Designing a minibinder against an Arthrobacter sigma factor: seventeen variants

The target is a sigma factor from an unclassified Arthrobacter, possibly one domain of the full protein.

Target sequence: MRTPAPTPTPTANRGKISGTASRTDTGADPTTATLETVFTLSRGIGNATADFSINAPGTISSGSVTAPSGWSCSAKPLDPSGISCTTNSAQPGELTFRLNVTVVNQGVYTLTYGLSGTGIATSTFRYDF

Starting binder, a minibinder of 63 residues: SDAERRRARRRFRALYAILMRLFRRFQAAPLGSPEAVRLLYQMARVKRRMEYYKDRYGFDADD

Structure prediction before any mutation:
């Protein structure tokens, strides 16, 4: 009989990200929404990118993104209705982004939000609103 | 194949150009207007077509 194989070591040597999202407006205007996303980091990261997109039909306003100190946000390179935010480094803890979204009418839409960077495995999350 | 990939990249770039034209028109339209709504639907269609190429070929902003 072979000796038992050692327990496999988890392959990720990077910190993990958790992500949550919520809607913070009242929903009185069916064409707009204000969303808040929170990434929780277990360790510091470098050269980080947070990406945000709405399944169509909808757009995130690039002029009204609220990001943590030290982050810069602009339209995504291939999707001007989405937002990409970057920083050279982020400390462990919570990273909160607030987004203003325009949609076509009352309905169910999906926000896709994710984080990548040096020292973490890229993670992507979805939130229906 | 290289030829298939080159043709696909050209189509992807054409879709992106269309998306940018639609977005500029959307920015110029009154928020909530029939024109703005129509443009959002059209942008959604173009984005879905671009996703096919991103999924199949891995194209990004530099492709």
């Amino acid at each position: 009989m072979r000796t038992p194989a050692p327990t496999p070591t988890p392959t990720a040597n990077r910190g993990k990200i958790s992500g949550t999202a919520s809607r913070t407006d009242t929903g009185a205007d069916p064409t707009t929404a204000t969303l808040e996303t929170v990434f929780t980091l277990s360790r510091g990261i470098g050269n980080a990118t947070a990406d945000f997109s709405i399944n169509a039909p909808g757009t995130i306003s690039s002029g009204s993104v609220t990001a943590p100190s030290g982050w810069s946000c602009s339209a995504k390179p291939l999707d001007p209705s989405g937002i990409s935010c970057t920083t050279n480094s982020a400390q462990p803890g919570e990273l909160t982004f607030r987004l203003n979204v325009t949609v076509v009418n009352q309905g169910v839409y999906t926000l896709t939000y994710g984080l990548s960077g040096t020292g973490i495995a890229t993670s992507t999350f979805r939130y229906d609103f | 194949s290289d030829a298939e990939r080159r043709r696909a990249r050209r189509r992807f770039r054409a879709l992106y150009a269309i998306l940018m034209r639609l977005f500029r028109r959307f920015q110029a339209a009154p928020l909530g207007s029939p024109e703005a709504v129509r443009l959002l639907y059209q942008m959604a269609r173009v984005k879905r077509r671009m996703e096919y190429y991103k999924d199949r070929y891995g194209f990004d902003a530099d492709d």

The structures are computed models, and each effect on binding described here is likewise a calculated interface score, not a laboratory result.

Variant 1. Two substitutions were made in the starting design: F23->Y on helix 1 and K47->R on helix 2. F23 lay against the target's P80. K47 formed a salt bridge with D79 and hydrogen bonds to S81 and the backbone of I54. The result was a large predicted gain, and both changes were carried forward. Y23 now touched L78 as well as P80, while R47 kept D79 and S81 but lost I54. The whole binder also shifted: F12 and Y16 gave up contacts, and V37 and F26 gained some. The shift may matter as much as either side chain.

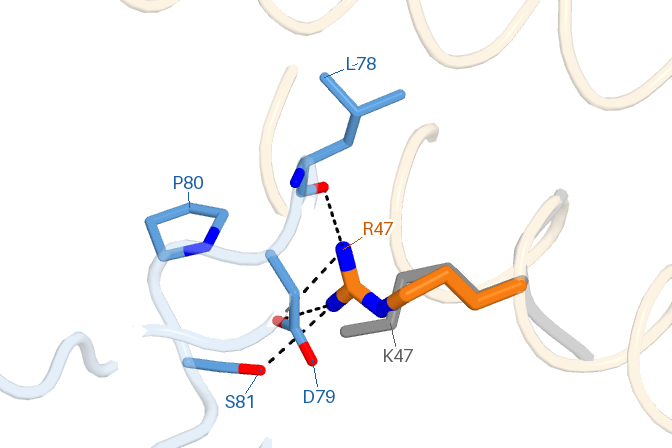
Close-up of K47->R near the target's L78, D79, P80 and S81, with the old side chain gray, the new one orange, the target's residues blue, and the old binder laid onto the new pose. Dashes in these pictures mark polar contacts in a single prediction; the text follows the consensus of the predictions, so the two can differ.

Variant 2. On helix 1, Y16->R replaced a ring resting on L78; on helix 2, R47->S replaced the partner of D79 and S81. The calculation strongly disfavored the pair, and the working design stayed as it was. The model gave no reliable placement, so new contacts cannot be read. Serine has no charge to offer D79, which probably contributed, though the two changes were not separated.

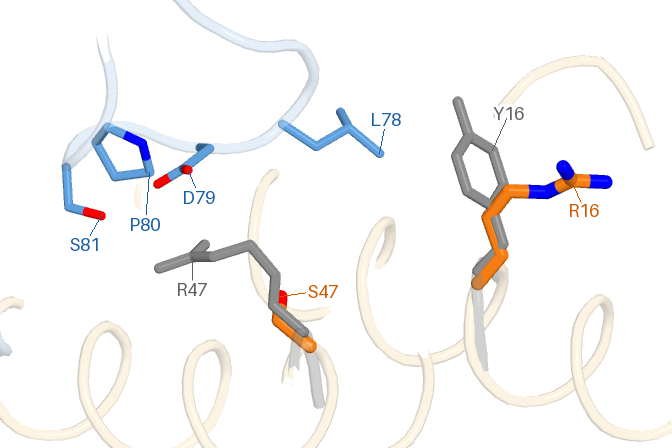
Close-up of R47->S and Y16->R near the target's L78, D79, P80 and S81, with the variant laid onto the earlier design's pose.

Variant 3. Three substitutions came together: Y16->R and L19->N on helix 1, where both old residues touched L78, and Y41->V on helix 2, where the tyrosine covered A56 and P57. A large predicted loss followed, and nothing was kept. The binder had no dependable pose. One plausible reason is that arginine and asparagine are poor company for the nonpolar L78.

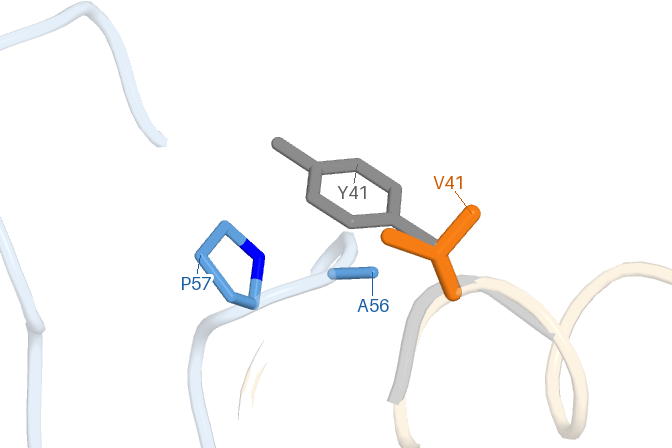
Close-up of Y41->V near the target's A56 and P57, with the variant laid onto the earlier design's pose.

Variant 4. Here Y16->F trimmed only a hydroxyl from the ring beside L78, while helix 2 received L40->N and Y41->Q. L40 had been in contact with P57, T59 and P80, and Y41 with A56 and P57. The calculation disfavored this variant by a wide margin, so the working design remained. No trustworthy contacts were modelled. Two polar amides facing a largely nonpolar surface are a likely cause, but the share of each is unknown.

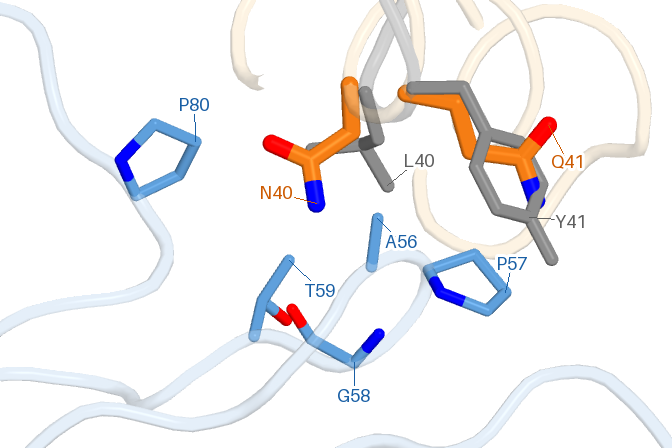
Close-up of L40->N and Y41->Q near the target's A56, P57, G58, T59 and P80, with the variant laid onto the earlier design's pose.

Variant 5. The substitutions were M20->E on helix 1, R47->K on helix 2 and A61->F in the loop near the C-terminus. M20 only grazed L78, R47 held D79 and S81, and A61 had no lasting contact with the target. This combination brought a plain predicted gain and became the working design. F61 now lay on P77, E20 touched L78, and K47 kept the salt bridge but not the hydrogen bond to S81. The new aromatic surface on a proline may have helped, although the three effects cannot be divided.

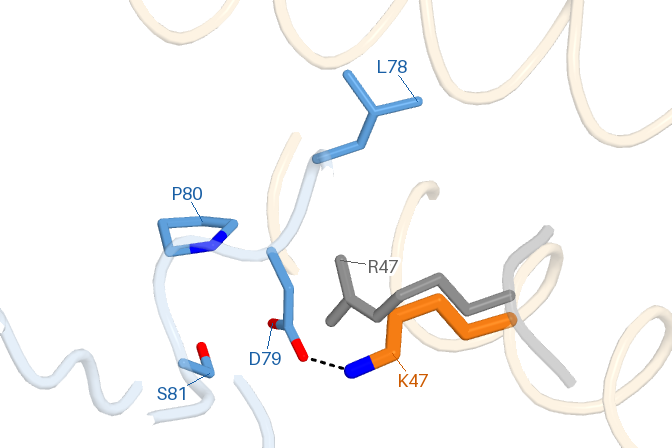
Close-up of R47->K near the target's L78, D79, P80 and S81.

Variant 6. Y16->E removed a ring from beside L78, G32->L put a side chain in the loop between the helices where glycine had met nothing, and K47->R restored arginine opposite D79. Again there was a plain predicted gain, and all three changes were carried forward. L32 reached T31, R47 kept the salt bridge, and F61 extended its contact to L78. E16 only skimmed L78. The added nonpolar contacts from L32 and F61 are a reasonable, unproven explanation.

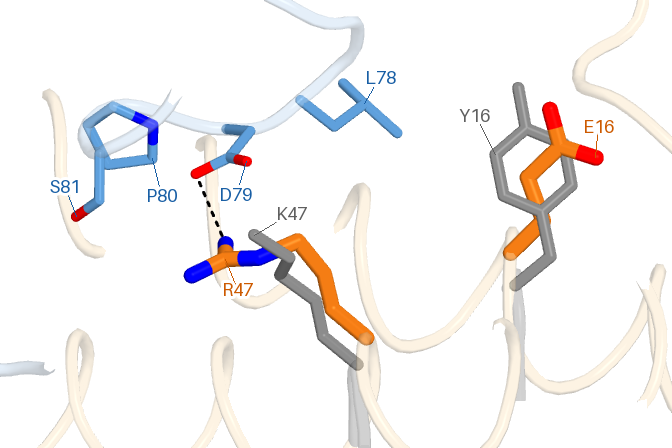
Close-up of K47->R and Y16->E near the target's L78, D79, P80 and S81.

Variant 7. Three contact residues changed: Y23->K, which had touched L78 and P80; V37->S, which had touched P57 and V104; and L40->V, which had touched P57, T59 and P80. A large predicted loss resulted, and the working design was retained. The model found no settled arrangement. Each change reduced nonpolar surface or added polarity, which probably weakened the contact as a whole.

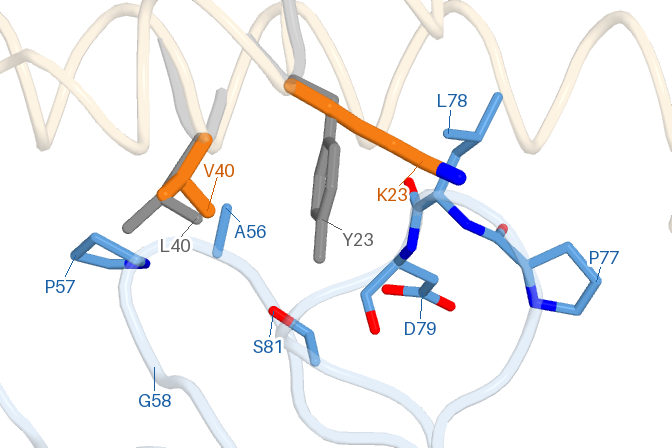
Close-up of L40->V and Y23->K near the target's A56, P57, G58, P77, L78, D79 and S81, with the variant laid onto the earlier design's pose.

Variant 8. E20->M and L32->G put back two earlier residues, and Y41->R was new. E20 made slight contact with L78, L32 met T31, and Y41 covered A56 and P57. The calculation strongly disfavored the set, and none of it was adopted. This time the pose was readable: M20 did no more than E20, G32 touched nothing, R41 made only faint contact with A56 and P57, and F61 lost L78. The lost nonpolar contact is a likely reason, spread over several positions.

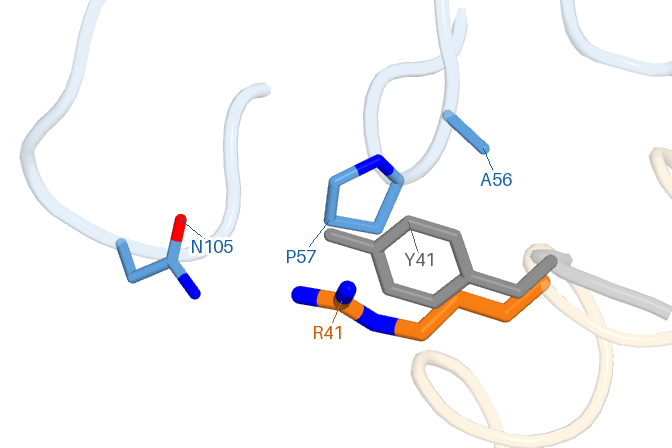
Close-up of Y41->R near the target's A56, P57 and N105.

Variant 9. Y23->E placed an acid where tyrosine had met L78 and P80, L32->M exchanged one nonpolar side chain for another beside T31, and Y41->F removed the hydroxyl from the ring over A56 and P57. The predicted loss was large, and the working design stood. No firm contacts were modelled. An acid facing L78 and P80 is the most obvious mismatch, but the other two changes were not tested apart from it.

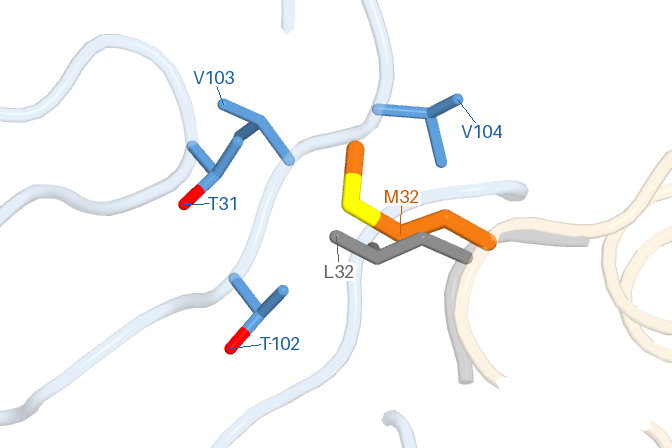
Close-up of L32->M near the target's T31, T102, V103 and V104, with the variant laid onto the earlier design's pose.

Variant 10. On helix 1, L19->K altered a residue resting on L78, and Y23->F altered the ring touching L78 and P80. In the loop, F61->A removed the ring over P77 and L78. By calculation this was far weaker than the working design, which was kept. The pose was uncertain. Losing the F61 ring while bringing a charge to L78 may explain much of it; what Y23->F did cannot be told.

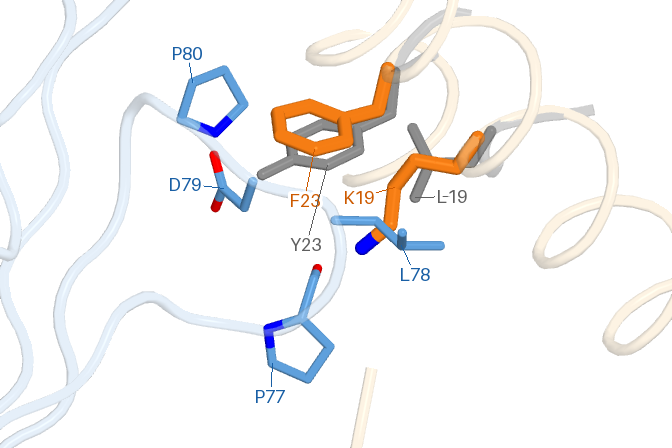
Close-up of Y23->F and L19->K near the target's P77, L78, D79 and P80, with the variant laid onto the earlier design's pose.

Variant 11. E16->F added a ring where glutamate had only brushed L78, L19->V shortened a side chain also on L78, and Y41->W enlarged the ring over A56 and P57. The outcome was a plain predicted loss, and the substitutions were dropped. F16 made fuller contact with L78, while V19 and W41 kept their predecessors' partners, but F61 lost L78. These contacts do not fully explain the result.

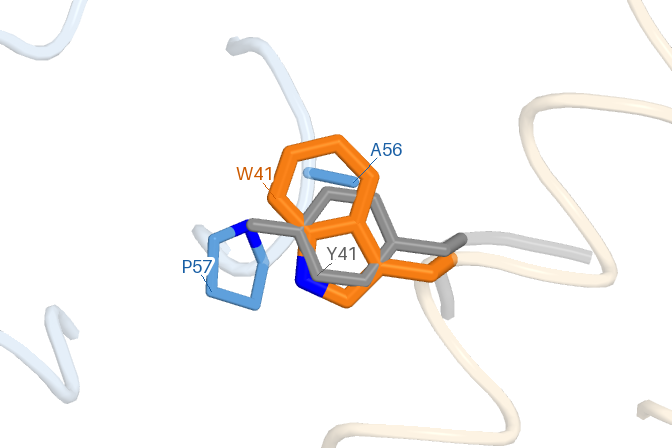
Close-up of Y41->W near the target's A56 and P57.

Variant 12. E16->D shortened an acid near L78, Y41->I replaced the ring over A56 and P57 with an aliphatic chain, and R47->E reversed the charge opposite D79. The calculation disfavored the combination heavily, and the working design was unchanged. The model offered no dependable pose. Glutamate would be expected to repel D79, a likely contributor.

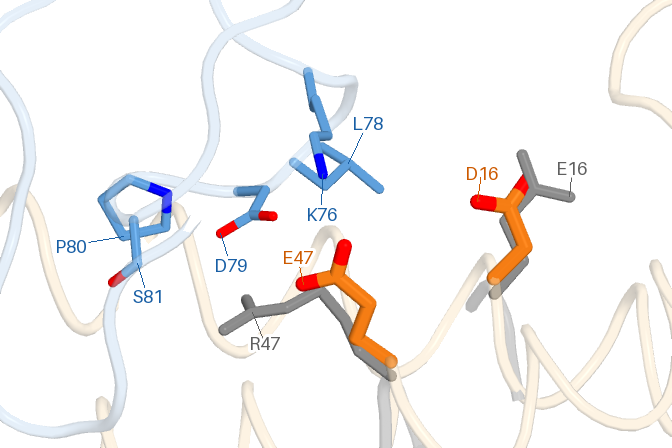
Close-up of R47->E and E16->D near the target's K76, L78, D79, P80 and S81, with the variant laid onto the earlier design's pose.

Variant 13. Only two residues changed: Y23->L, from a ring on L78 and P80, and M43->Y on helix 2, from a flexible side chain on P80. There was a large predicted loss, and neither change was adopted. The new contacts could not be resolved. Both sites border P80, so a bulkier residue at 43 may have disturbed the fit, but losing the ring at 23 could matter equally.

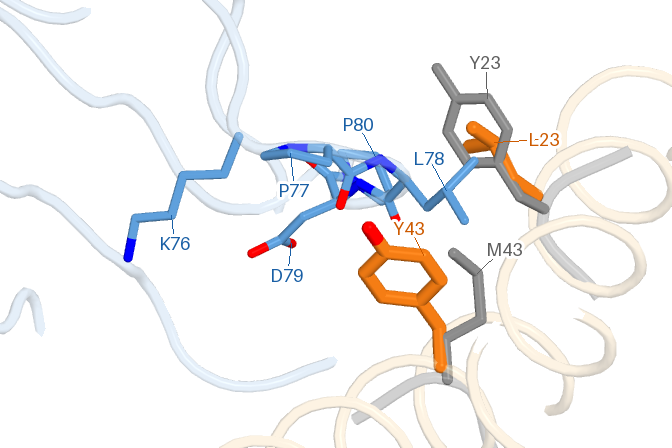
Close-up of Y23->L and M43->Y near the target's K76, P77, L78, D79 and P80, with the variant laid onto the earlier design's pose.

Variant 14. E20->I replaced an acid lightly touching L78, Y23->L again removed the ring on L78 and P80, and L40->F put a ring where leucine had met P57, T59 and P80. Once more the predicted loss was large, leaving the working design in place. No clear interface emerged from the model. The larger side chain at 40 may not fit, though this is only one of three possible causes.

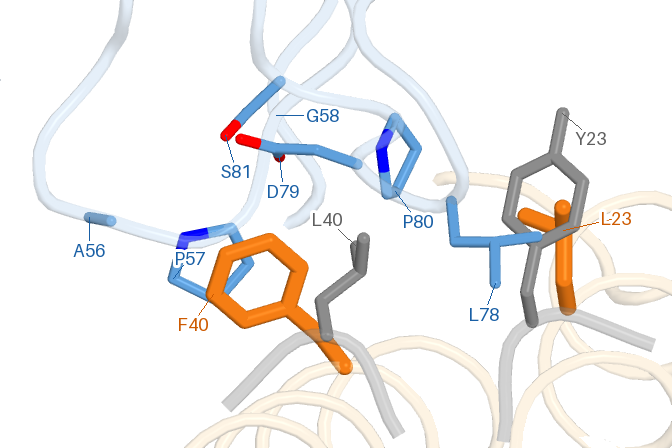
Close-up of L40->F and Y23->L near the target's A56, P57, G58, L78, D79, P80 and S81.

Variant 15. L19->Y enlarged a residue on L78, E20->D shortened its lightly touching neighbor, and F61->N replaced the ring on P77 and L78 with an amide. The calculation disfavored this set by a large margin, and the working design was kept. Contacts were again unreadable. Asparagine offers P77 and L78 little nonpolar surface, which is a probable part of the problem.

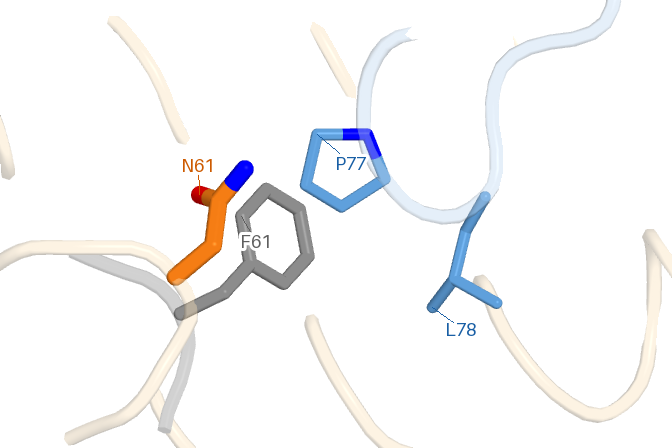
Close-up of F61->N near the target's P77 and L78, with the variant laid onto the earlier design's pose.

Variant 16. L19->E set an acid against L78, Y41->F removed a hydroxyl above A56 and P57, and F61->L exchanged a ring for a branched chain near P77 and L78. A large predicted loss followed, and no change was retained. The model was not confident of any placement. A charged group at 19 suits L78 poorly and may have weighed most, but the data cannot confirm it.

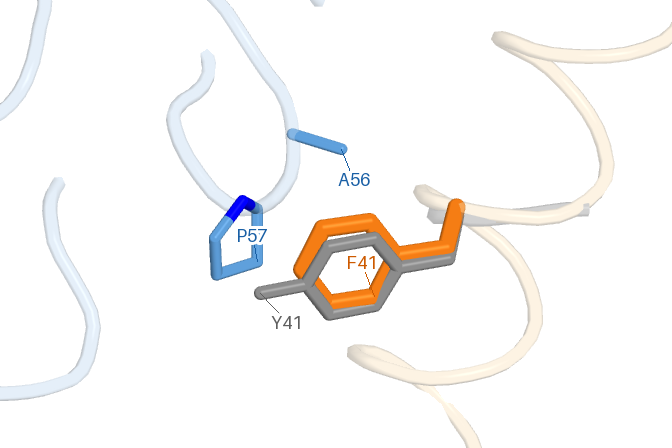
Close-up of Y41->F near the target's A56 and P57, with the variant laid onto the earlier design's pose.

Variant 17. L19->Y returned on helix 1, while helix 2 received V37->I, a slightly larger residue near P57 and V104, and Y41->R, a charge in place of the ring on A56 and P57. The predicted loss was large, and the working design stood. No reliable contacts were available. Arginine's charge is a doubtful match for A56 and P57, and the extra bulk at 19 and 37 may also have counted.

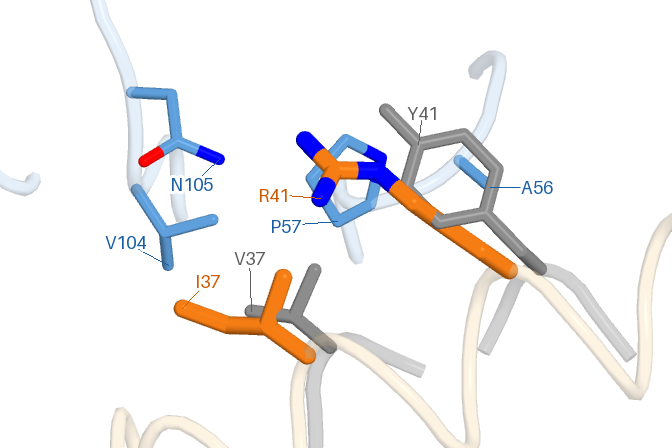
Close-up of V37->I and Y41->R near the target's A56, P57, V104 and N105.

The best design overall is therefore variant 6, predicted to be far better than the start. It differs by Y16->E, M20->E, F23->Y, G32->L, K47->R and A61->F.

Final binder sequence: SDAERRRARRRFRALEAILERLYRRFQAAPLLSPEAVRLLYQMARVRRRMEYYKDRYGFDFDD

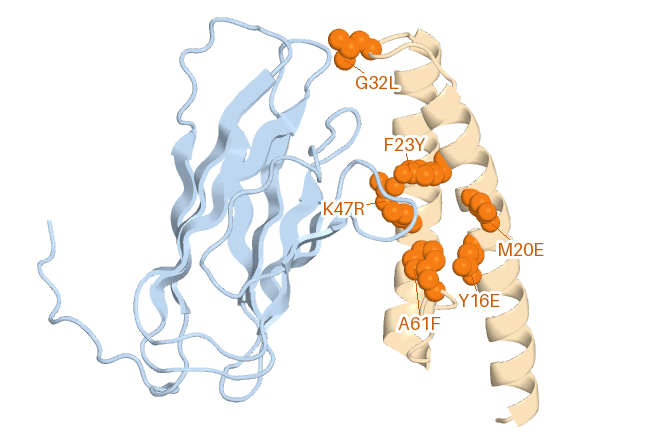
The whole final complex, with the target pale blue, the binder pale orange, and the side chains that differ from the start shown as orange spheres.

What this target wants from a binder, as far as the predictions go, is a nonpolar face with one well-placed positive charge. On helix 1, L19 and Y23 cover the target's L78, and Y23 and F26 reach P80. On helix 2, V37, L40 and Y41 cover A56, P57, T59 and V104, while M43 adds to the contact with P80. The predictions favor keeping leucine at 19, tyrosine at 23 and 41, valine at 37, leucine at 40 and methionine at 43. Every replacement tried at these positions in the working design came in a losing combination, even conservative ones, but none was tested alone.

Position 47 needs a positive charge to pair with D79. Lysine and arginine both appeared in improved designs, so the choice between them is open; serine and glutamate appeared only in losses. In the loops, a phenylalanine at 61 for P77 and L78 and a leucine at 32 for T31 are favored, each having arrived with other changes. Glutamate is tolerated at 16 and 20, where contact with L78 is light. The predictions advise against putting charged or amide side chains against L78, P80, A56 or P57 from the central positions, and against assuming that a larger ring, or more contact at one site, improves the whole.